Side Chains at the Interface of a Minibinder and a WXG100 Protein

The target belongs to the WXG100 family, small helical proteins exported by bacterial type VII secretion systems. Its site is a long, mostly helical surface, hydrophobic in the middle with polar and charged residues along the edges. A 94-residue minibinder lays a five-stranded sheet against it.

The target sequence, which may be one domain of the protein, is: MADTGQRRADHAKGLGGVSSLESARNSVEKIQDNVAQIAARSGVGGDEGQALLKLFRSWTGESQKVVVQISKMINALQENVDSANRLAQENRDLTEVLNSKTSQGVFEALR

The starting binder is: SEEERRRRARERAERHAKRLEARGAKVEVRELPSGSVAMLIRLVNENEVRLWLIIFYPSGKVEVFRGIVFRFDPETGKVTVEDTEALAEELLSE

Folding the sequences together gives this model.
């Protein structure tokens, strides 16, 4: 039988973390949509507009790398939550799981 | 002269780019047909990613077009996203 007291606390923390990460990803994607709209107007404006379009696309590409990293963090957290739901919930917390998978920091791969 | 103003805009952007690259940032500098200079900045720390797109005009004006900071708090496990112009001033100062 699972230890519901510790599992509930870790489960709630894990779900809060996933919700925060999903919110952050949604925010980035919303900003990307806004940038794409600006880029489309700039692309219509001749040589200057075309140059700006390339820069906006470069910015979006960099921000997409962050989206991918956030998605990896969500997957790692969901694996921890699922394990807690199936097994007694001990010896794990959200921070240690994420830090153990990214020893140099959660965004280090984006260097 | 207009040529001198364009050159100064490029030199200012490249000076900042060198300082930022010394801090570990990845910086792309591009001169636009108008003579403005755009700078795309990615600065990654252990739990933080900063992205900026900044334009240096020949007039001497500097415009932060987009500034976003992503932070992971290892104590809470939360990620925050700040869409802010203010952090660019700190970045571009000394």

Every structure and change in binding here is a computational prediction, unconfirmed by measurement. Each trial makes one mutation in the best binder so far, called the incumbent.

Judge the Asp83→Ile variant: does predicted binding drop? Yes, it drops sharply. In the fifth strand, Asp83 lies against the target's Ile31, so a hydrophobic replacement looks reasonable. Yet the variant cannot be placed reliably on the target, and no contacts explain the loss. Perhaps this position is exposed enough to need a polar group.

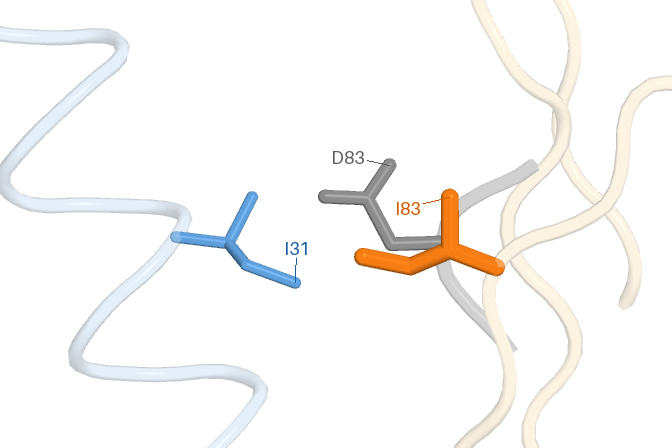
Asp83→Ile beside target Ile31, with the variant laid onto the incumbent's pose, the old side chain gray, the new one orange and the target blue. In every panel, a dashed line is a polar contact in that particular model; a bond that most other predictions lack is treated as absent in the text.

Does Phe70→Tyr make this a weaker binder? Yes, it is predicted to be weaker. Phe70, in the fourth strand, sits among the target's Val28, Val66 and Phe107. The variant's pose is uncertain, but a hydroxyl would plausibly be costly to bury among such nonpolar neighbors.

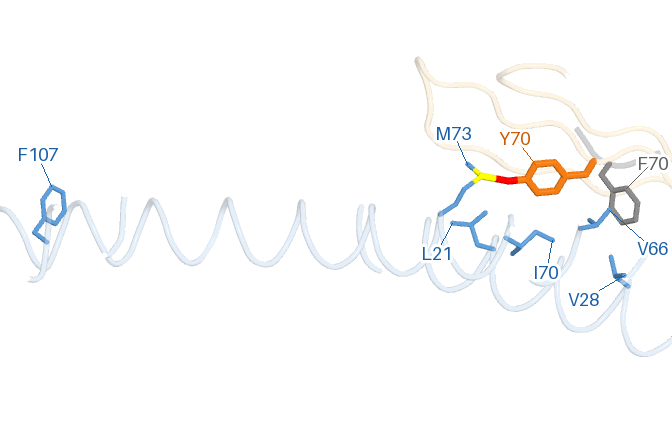
Phe70→Tyr among target residues including Val28, Val66 and Phe107.

Rank Pro33→His against the incumbent: which binds more strongly? The incumbent does, by prediction. This loop proline rests on the target's Asp47, Glu48 and Ala51. Histidine leaves no dependable pose to inspect, though losing proline's rigid ring may loosen the loop.

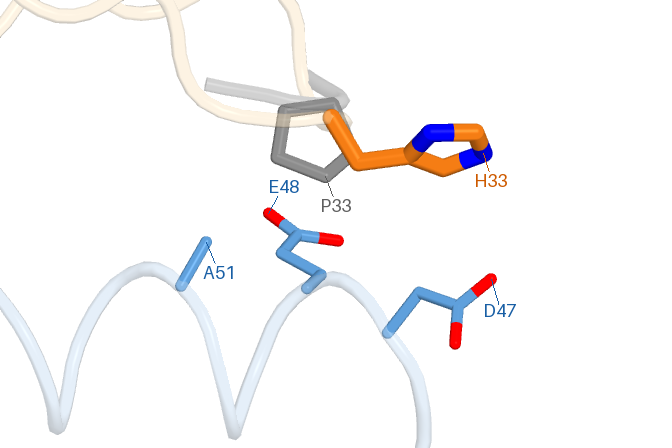
Pro33→His next to target Asp47, Glu48 and Ala51.

Which direction does predicted binding move with Leu32→Val? Downward, and a long way. From the first strand, Leu32 reaches the target's Glu48, Ala51 and Leu55. Valine is shorter and branches nearer the backbone, so it may fit this patch poorly, although the variant's placement is too doubtful to show it.

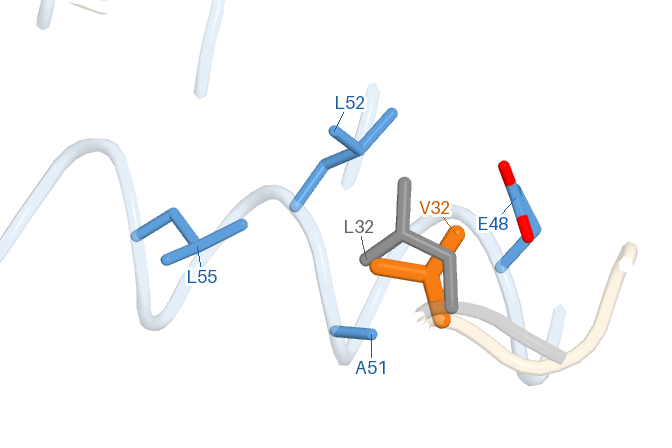
Leu32→Val laid onto the incumbent's pose, with target Glu48, Ala51, Leu52 and Leu55.

Is Val49→Leu an upgrade? No, a predicted downgrade. Val49, in the third strand, meets the target's Val66 and Phe107. No trustworthy arrangement emerges with leucine. Its extra bulk may crowd the site, and it generally suits a strand less well than valine does.

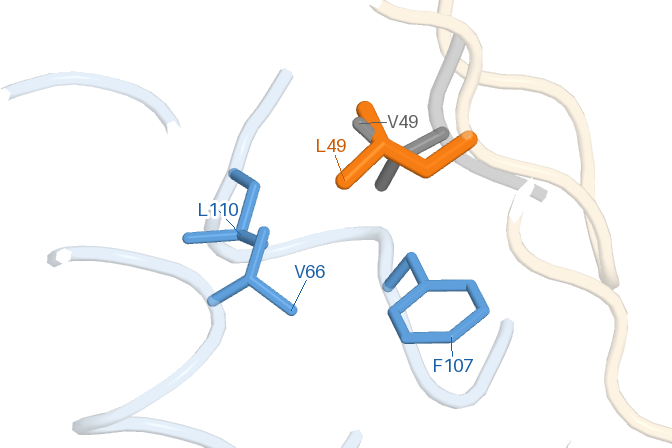
Val49→Leu facing target Val66, Phe107 and Leu110.

Consider Val44→Pro: does binding drop? Yes, the computed drop is large. In the second strand, Val44 contacts the target's Phe107, Leu110 and Arg111, and its backbone hydrogen-bonds to that arginine. The variant has no well-defined pose. Proline lacks an amide hydrogen and restricts the backbone, so it probably distorts the strand.

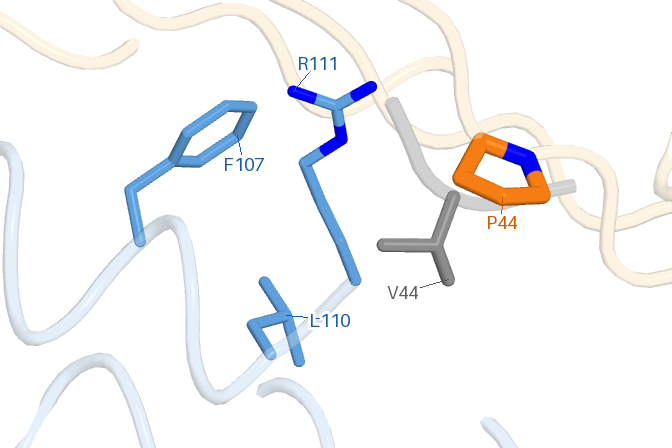
Val44→Pro with target Phe107, Leu110 and Arg111.

Does Pro74→Asn weaken the binder? No, predicted binding is about the same. The loop's backbone hydrogen bond to the target's Thr95 gives way to glancing contact with that residue and the target's Asn99, while binder Arg66 picks up the target's Val35. Proline seems dispensable here, but with nothing gained, the starting design remains the incumbent.

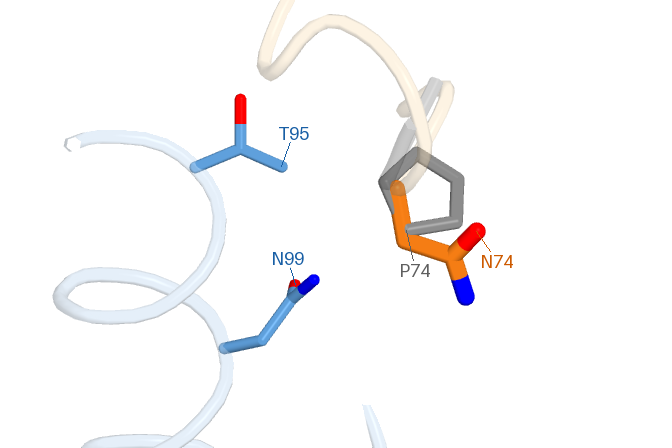
Pro74→Asn near target Thr95 and Asn99.

Set Val79→Ala against the incumbent: which binds more strongly? The variant is predicted to be far stronger, and becomes the incumbent. In the fifth strand, valine touches the target's Leu21 and Ala24. Alanine touches the target's Ser20 and Leu21, keeping a backbone hydrogen bond to that serine.

Now look at the neighbors. Binder Phe70 trades the target's Val28 for its Ala24 and Ile70, and binder Phe72 gains the target's Leu21. The smaller side chain seems to let both rings settle against the helices.

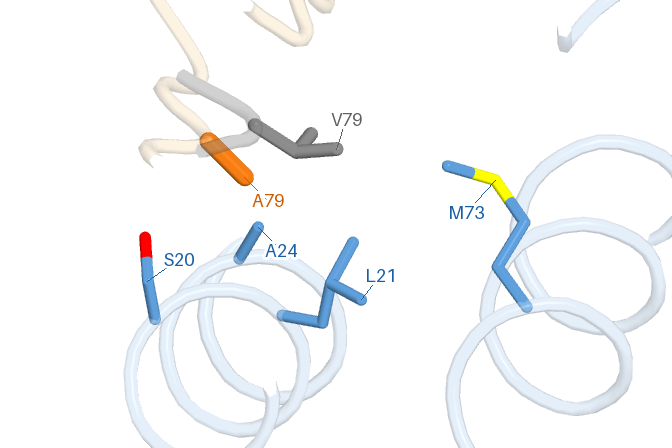
Val79→Ala with target Ser20, Leu21, Ala24 and Met73.

Which way does binding move with Arg66→Ala? Upward in the prediction, so this mutation joins Ala79 in the incumbent. The fourth-strand arginine lies across the target's Ile31, Val35 and Trp59, whereas alanine touches only the tryptophan. Elsewhere, binder Asn47 gains the target's Phe107 and binder Pro33 loses the target's Ala51. Removing a charge from a hydrophobic patch is probably worth more than the packing given up.

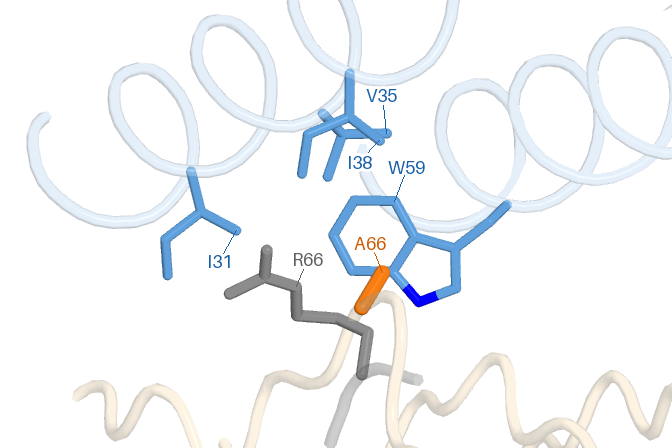
Arg66→Ala opposite target Ile31, Val35, Ile38 and Trp59.

Is Ala79→Asn an upgrade? No, it is a large predicted downgrade. Asparagine keeps alanine's contacts with the target's Ser20 and Leu21, but binder Val44 loses its packing with the target's Leu110 and its hydrogen bond to the target's Arg111. Since valine and asparagine both fare much worse than alanine, size is the likely constraint.

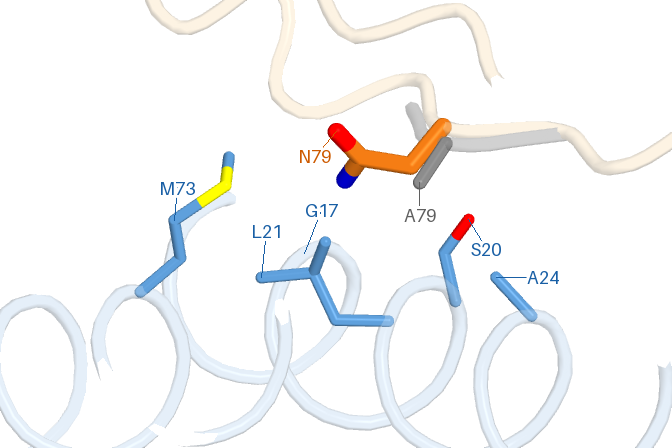
Ala79→Asn amid target Gly17, Ser20, Leu21, Ala24 and Met73.

Judge Arg42→Met: does modelled binding fall? Yes, steeply. Although close to the like charge of the target's Lys65, this second-strand arginine forms a salt bridge with the target's Glu62 and a hydrogen bond to the backbone of its Leu110. Methionine only grazes the glutamate, the pose shifts, and binder Val44 comes away from the target's Leu110 and Arg111. The arginine's polar bonds appear to anchor this region.

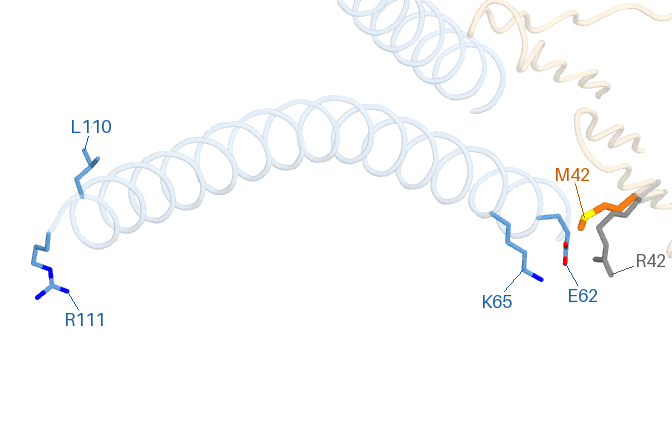
Arg42→Met with target Glu62, Lys65, Leu110 and Arg111.

Does Leu32→Ala make a weaker binder? Yes, as computed. In the incumbent, Leu32 contacts the target's Glu48 and Leu52, and alanine reaches only the glutamate. Among other changes, binder Ser34 loses its backbone hydrogen bond to that glutamate, while binder Arg30 and Phe65 gain packing. Together with the valine result, this suggests that leucine's reach matters.

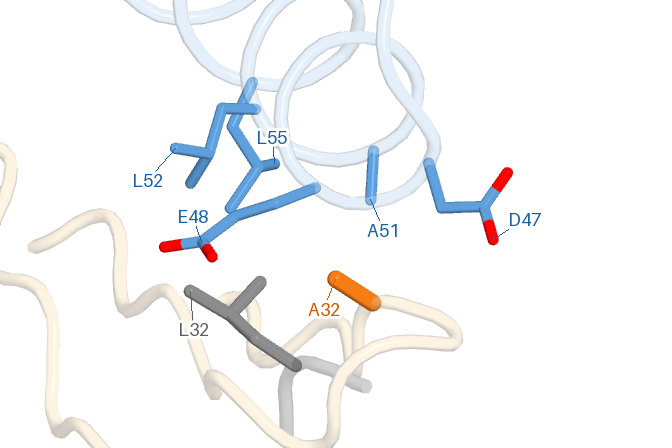
Leu32→Ala beside target residues including Glu48, Leu52 and Leu55.

Rank Ile55→Val against the incumbent: which is predicted to bind more strongly? Neither; they look equivalent, and the incumbent stays. The third-strand isoleucine only brushes the target's Leu52, and valine makes no lasting contact. Some contacts come and go elsewhere, but the missing methyl group seems to contribute little.

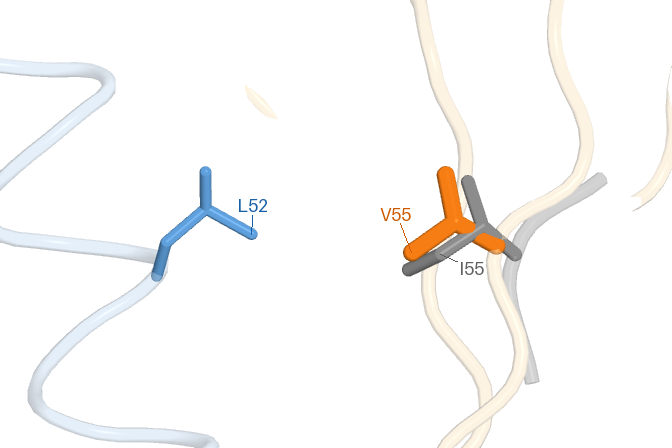
Ile55→Val near target Leu52.

Which direction does binding take with Phe70→Tyr, now that Ala66 and Ala79 are in place? Downward again, in the model. Phenylalanine here nestles among the target's Leu21, Ala24, Val66, Ile70, Met73 and Phe107. In a shifted pose, tyrosine keeps the target's Val66 and Ile70, meets its Leu94 and hydrogen-bonds to its Asn91, while binder Val44 loses part of its hold. The new bond apparently fails to repay the lost packing.

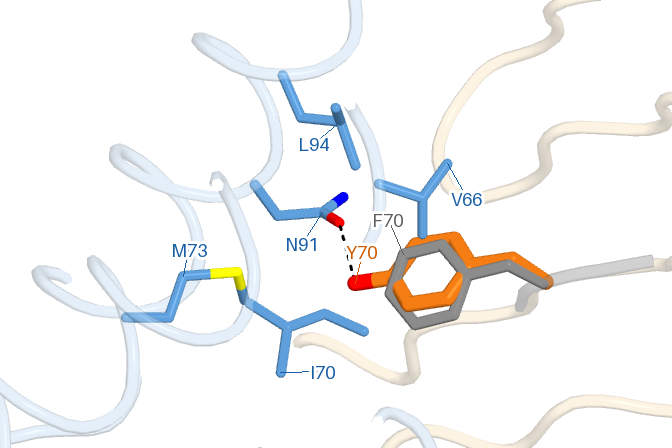
Phe70→Tyr with the old binder laid onto the new pose, showing target Val66, Ile70, Met73, Asn91 and Leu94.

Is Phe70→Ala an upgrade? No, it is a computed downgrade. The ring's broad contact shrinks to a faint touch on the target's Val66. Binder Val49 and Phe72 take up some nearby packing, but binder Val44 loses the target's Leu110 and Arg111. With tyrosine also disfavored, the pocket seems to want both bulk and a wholly nonpolar side chain.

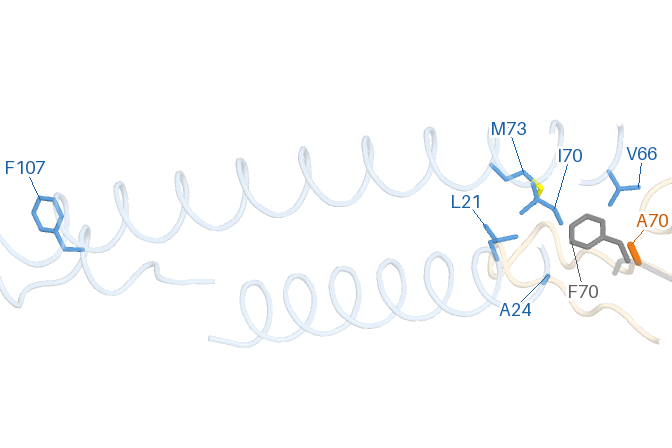
Phe70→Ala among target Leu21, Ala24, Val66, Ile70, Met73 and Phe107.

Take Arg5→Glu: does predicted binding drop? No, it holds steady, and the incumbent is kept. This position lies in the binder's first helix, where neither residue makes sustained contact with the target. That probably explains why even a charge reversal matters so little.

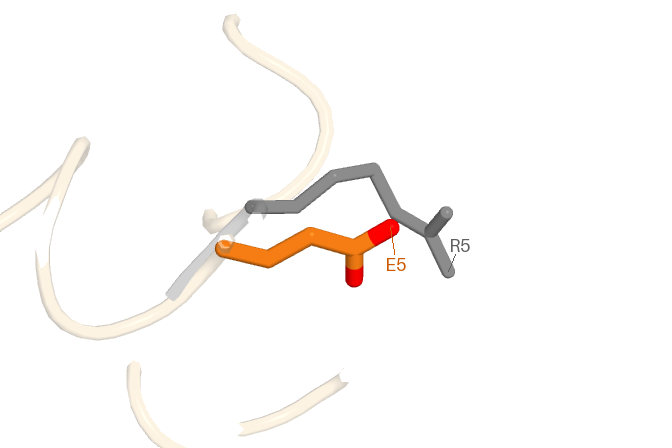
Arg5→Glu, with no target residue near enough to draw.

Does Pro33→His weaken the present incumbent? Yes, it is expected to bind more weakly. Proline touches the target's Asp47 and Glu48, and histidine retains only the aspartate. Binder Arg30 and Ala66 gain contacts, but binder Phe70 loses the target's Leu21, and binder Asn47 and Phe72 lose the target's Phe107. A loss in both backgrounds suggests that this proline helps seat the sheet.

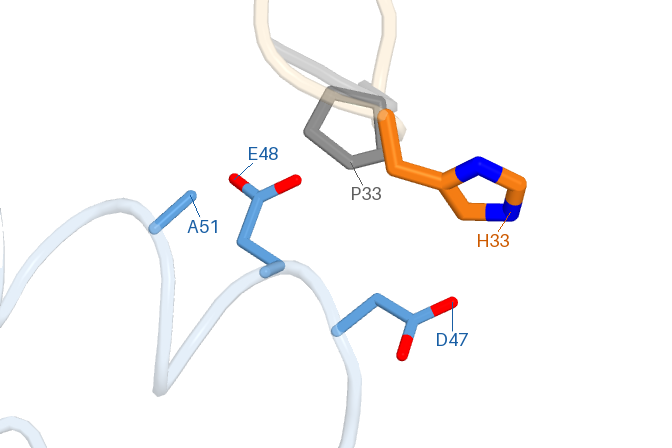
Pro33→His alongside target Asp47, Glu48 and Ala51.

Weigh Leu53→Phe against the incumbent: which binds more strongly? Neither, by prediction, so leucine stays. Both side chains reach from the third strand to the target's Leu55, Phe56 and Trp59, with modest rearrangements elsewhere. This patch seems to accept either large hydrophobic residue without rewarding the ring.

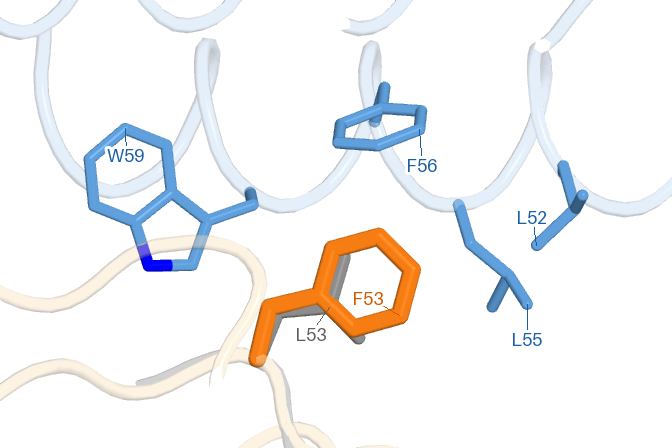
Leu53→Phe against target Leu52, Leu55, Phe56 and Trp59.

Where does binding move with Glu75→Asn? Nowhere; the prediction stays about flat, and the mutation is not carried forward. The loop glutamate has a backbone hydrogen bond to the target's Lys13, while asparagine has no persistent contact. That peripheral bond is apparently worth little.

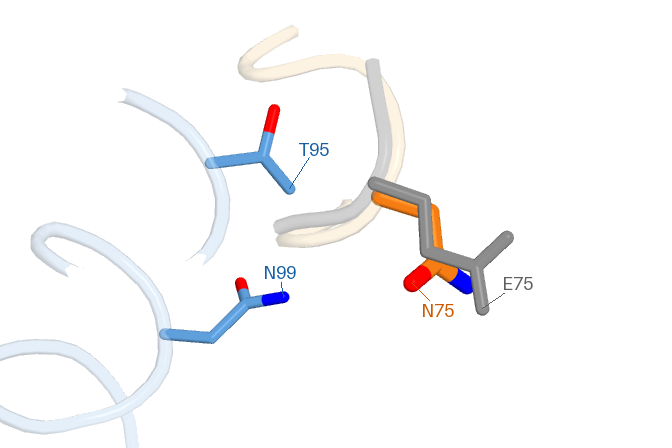
Glu75→Asn with target Thr95 and Asn99.

The best design overall carries Val79→Ala and Arg66→Ala. It is predicted to bind far better than the start, and its interface is modelled with confidence.

Its sequence is: SEEERRRRARERAERHAKRLEARGAKVEVRELPSGSVAMLIRLVNENEVRLWLIIFYPSGKVEVFAGIVFRFDPETGKATVEDTEALAEELLSE

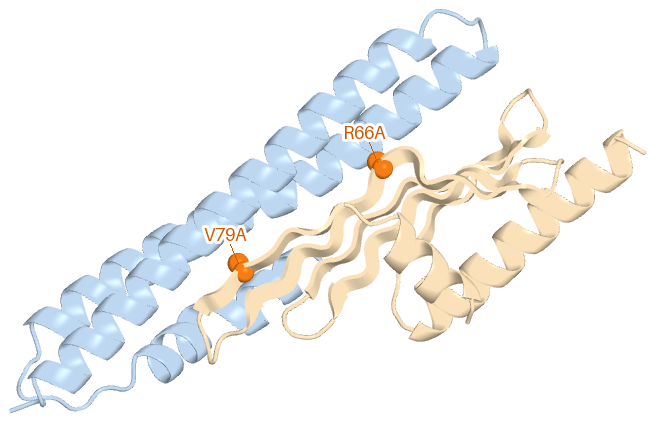
The whole final complex, with the target pale blue, the binder pale orange and the side chains of binder Ala66 and Ala79 as orange spheres.

What, then, does this target want? The predictions favor a hydrophobic sheet face with side chains sized to their places. Binder position 70 does best with phenylalanine in the pocket around the target's Val66, Ile70 and Phe107, and position 79 with a small alanine against the target's Ser20 and Leu21. Beside the target's Trp59, binder position 66 favors alanine over arginine, while position 53 takes leucine or phenylalanine.

Around that core, the predictions favor binder Leu32 and Pro33 against the target's Glu48, binder Val44 and Val49 against its Phe107 and Leu110, and binder Arg42 paired with its Glu62. Binder Asp83 is also preferred to isoleucine, though the contacts do not say why. Binder positions 5, 55, 74 and 75 tolerate the mutations tried.

The changes the predictions disfavor in the binder are extra bulk at 79 or 49, a hydroxyl or a cavity at 70, a shorter side chain at 32, histidine at 33, proline in the strand at 44, and loss of the salt bridge at 42.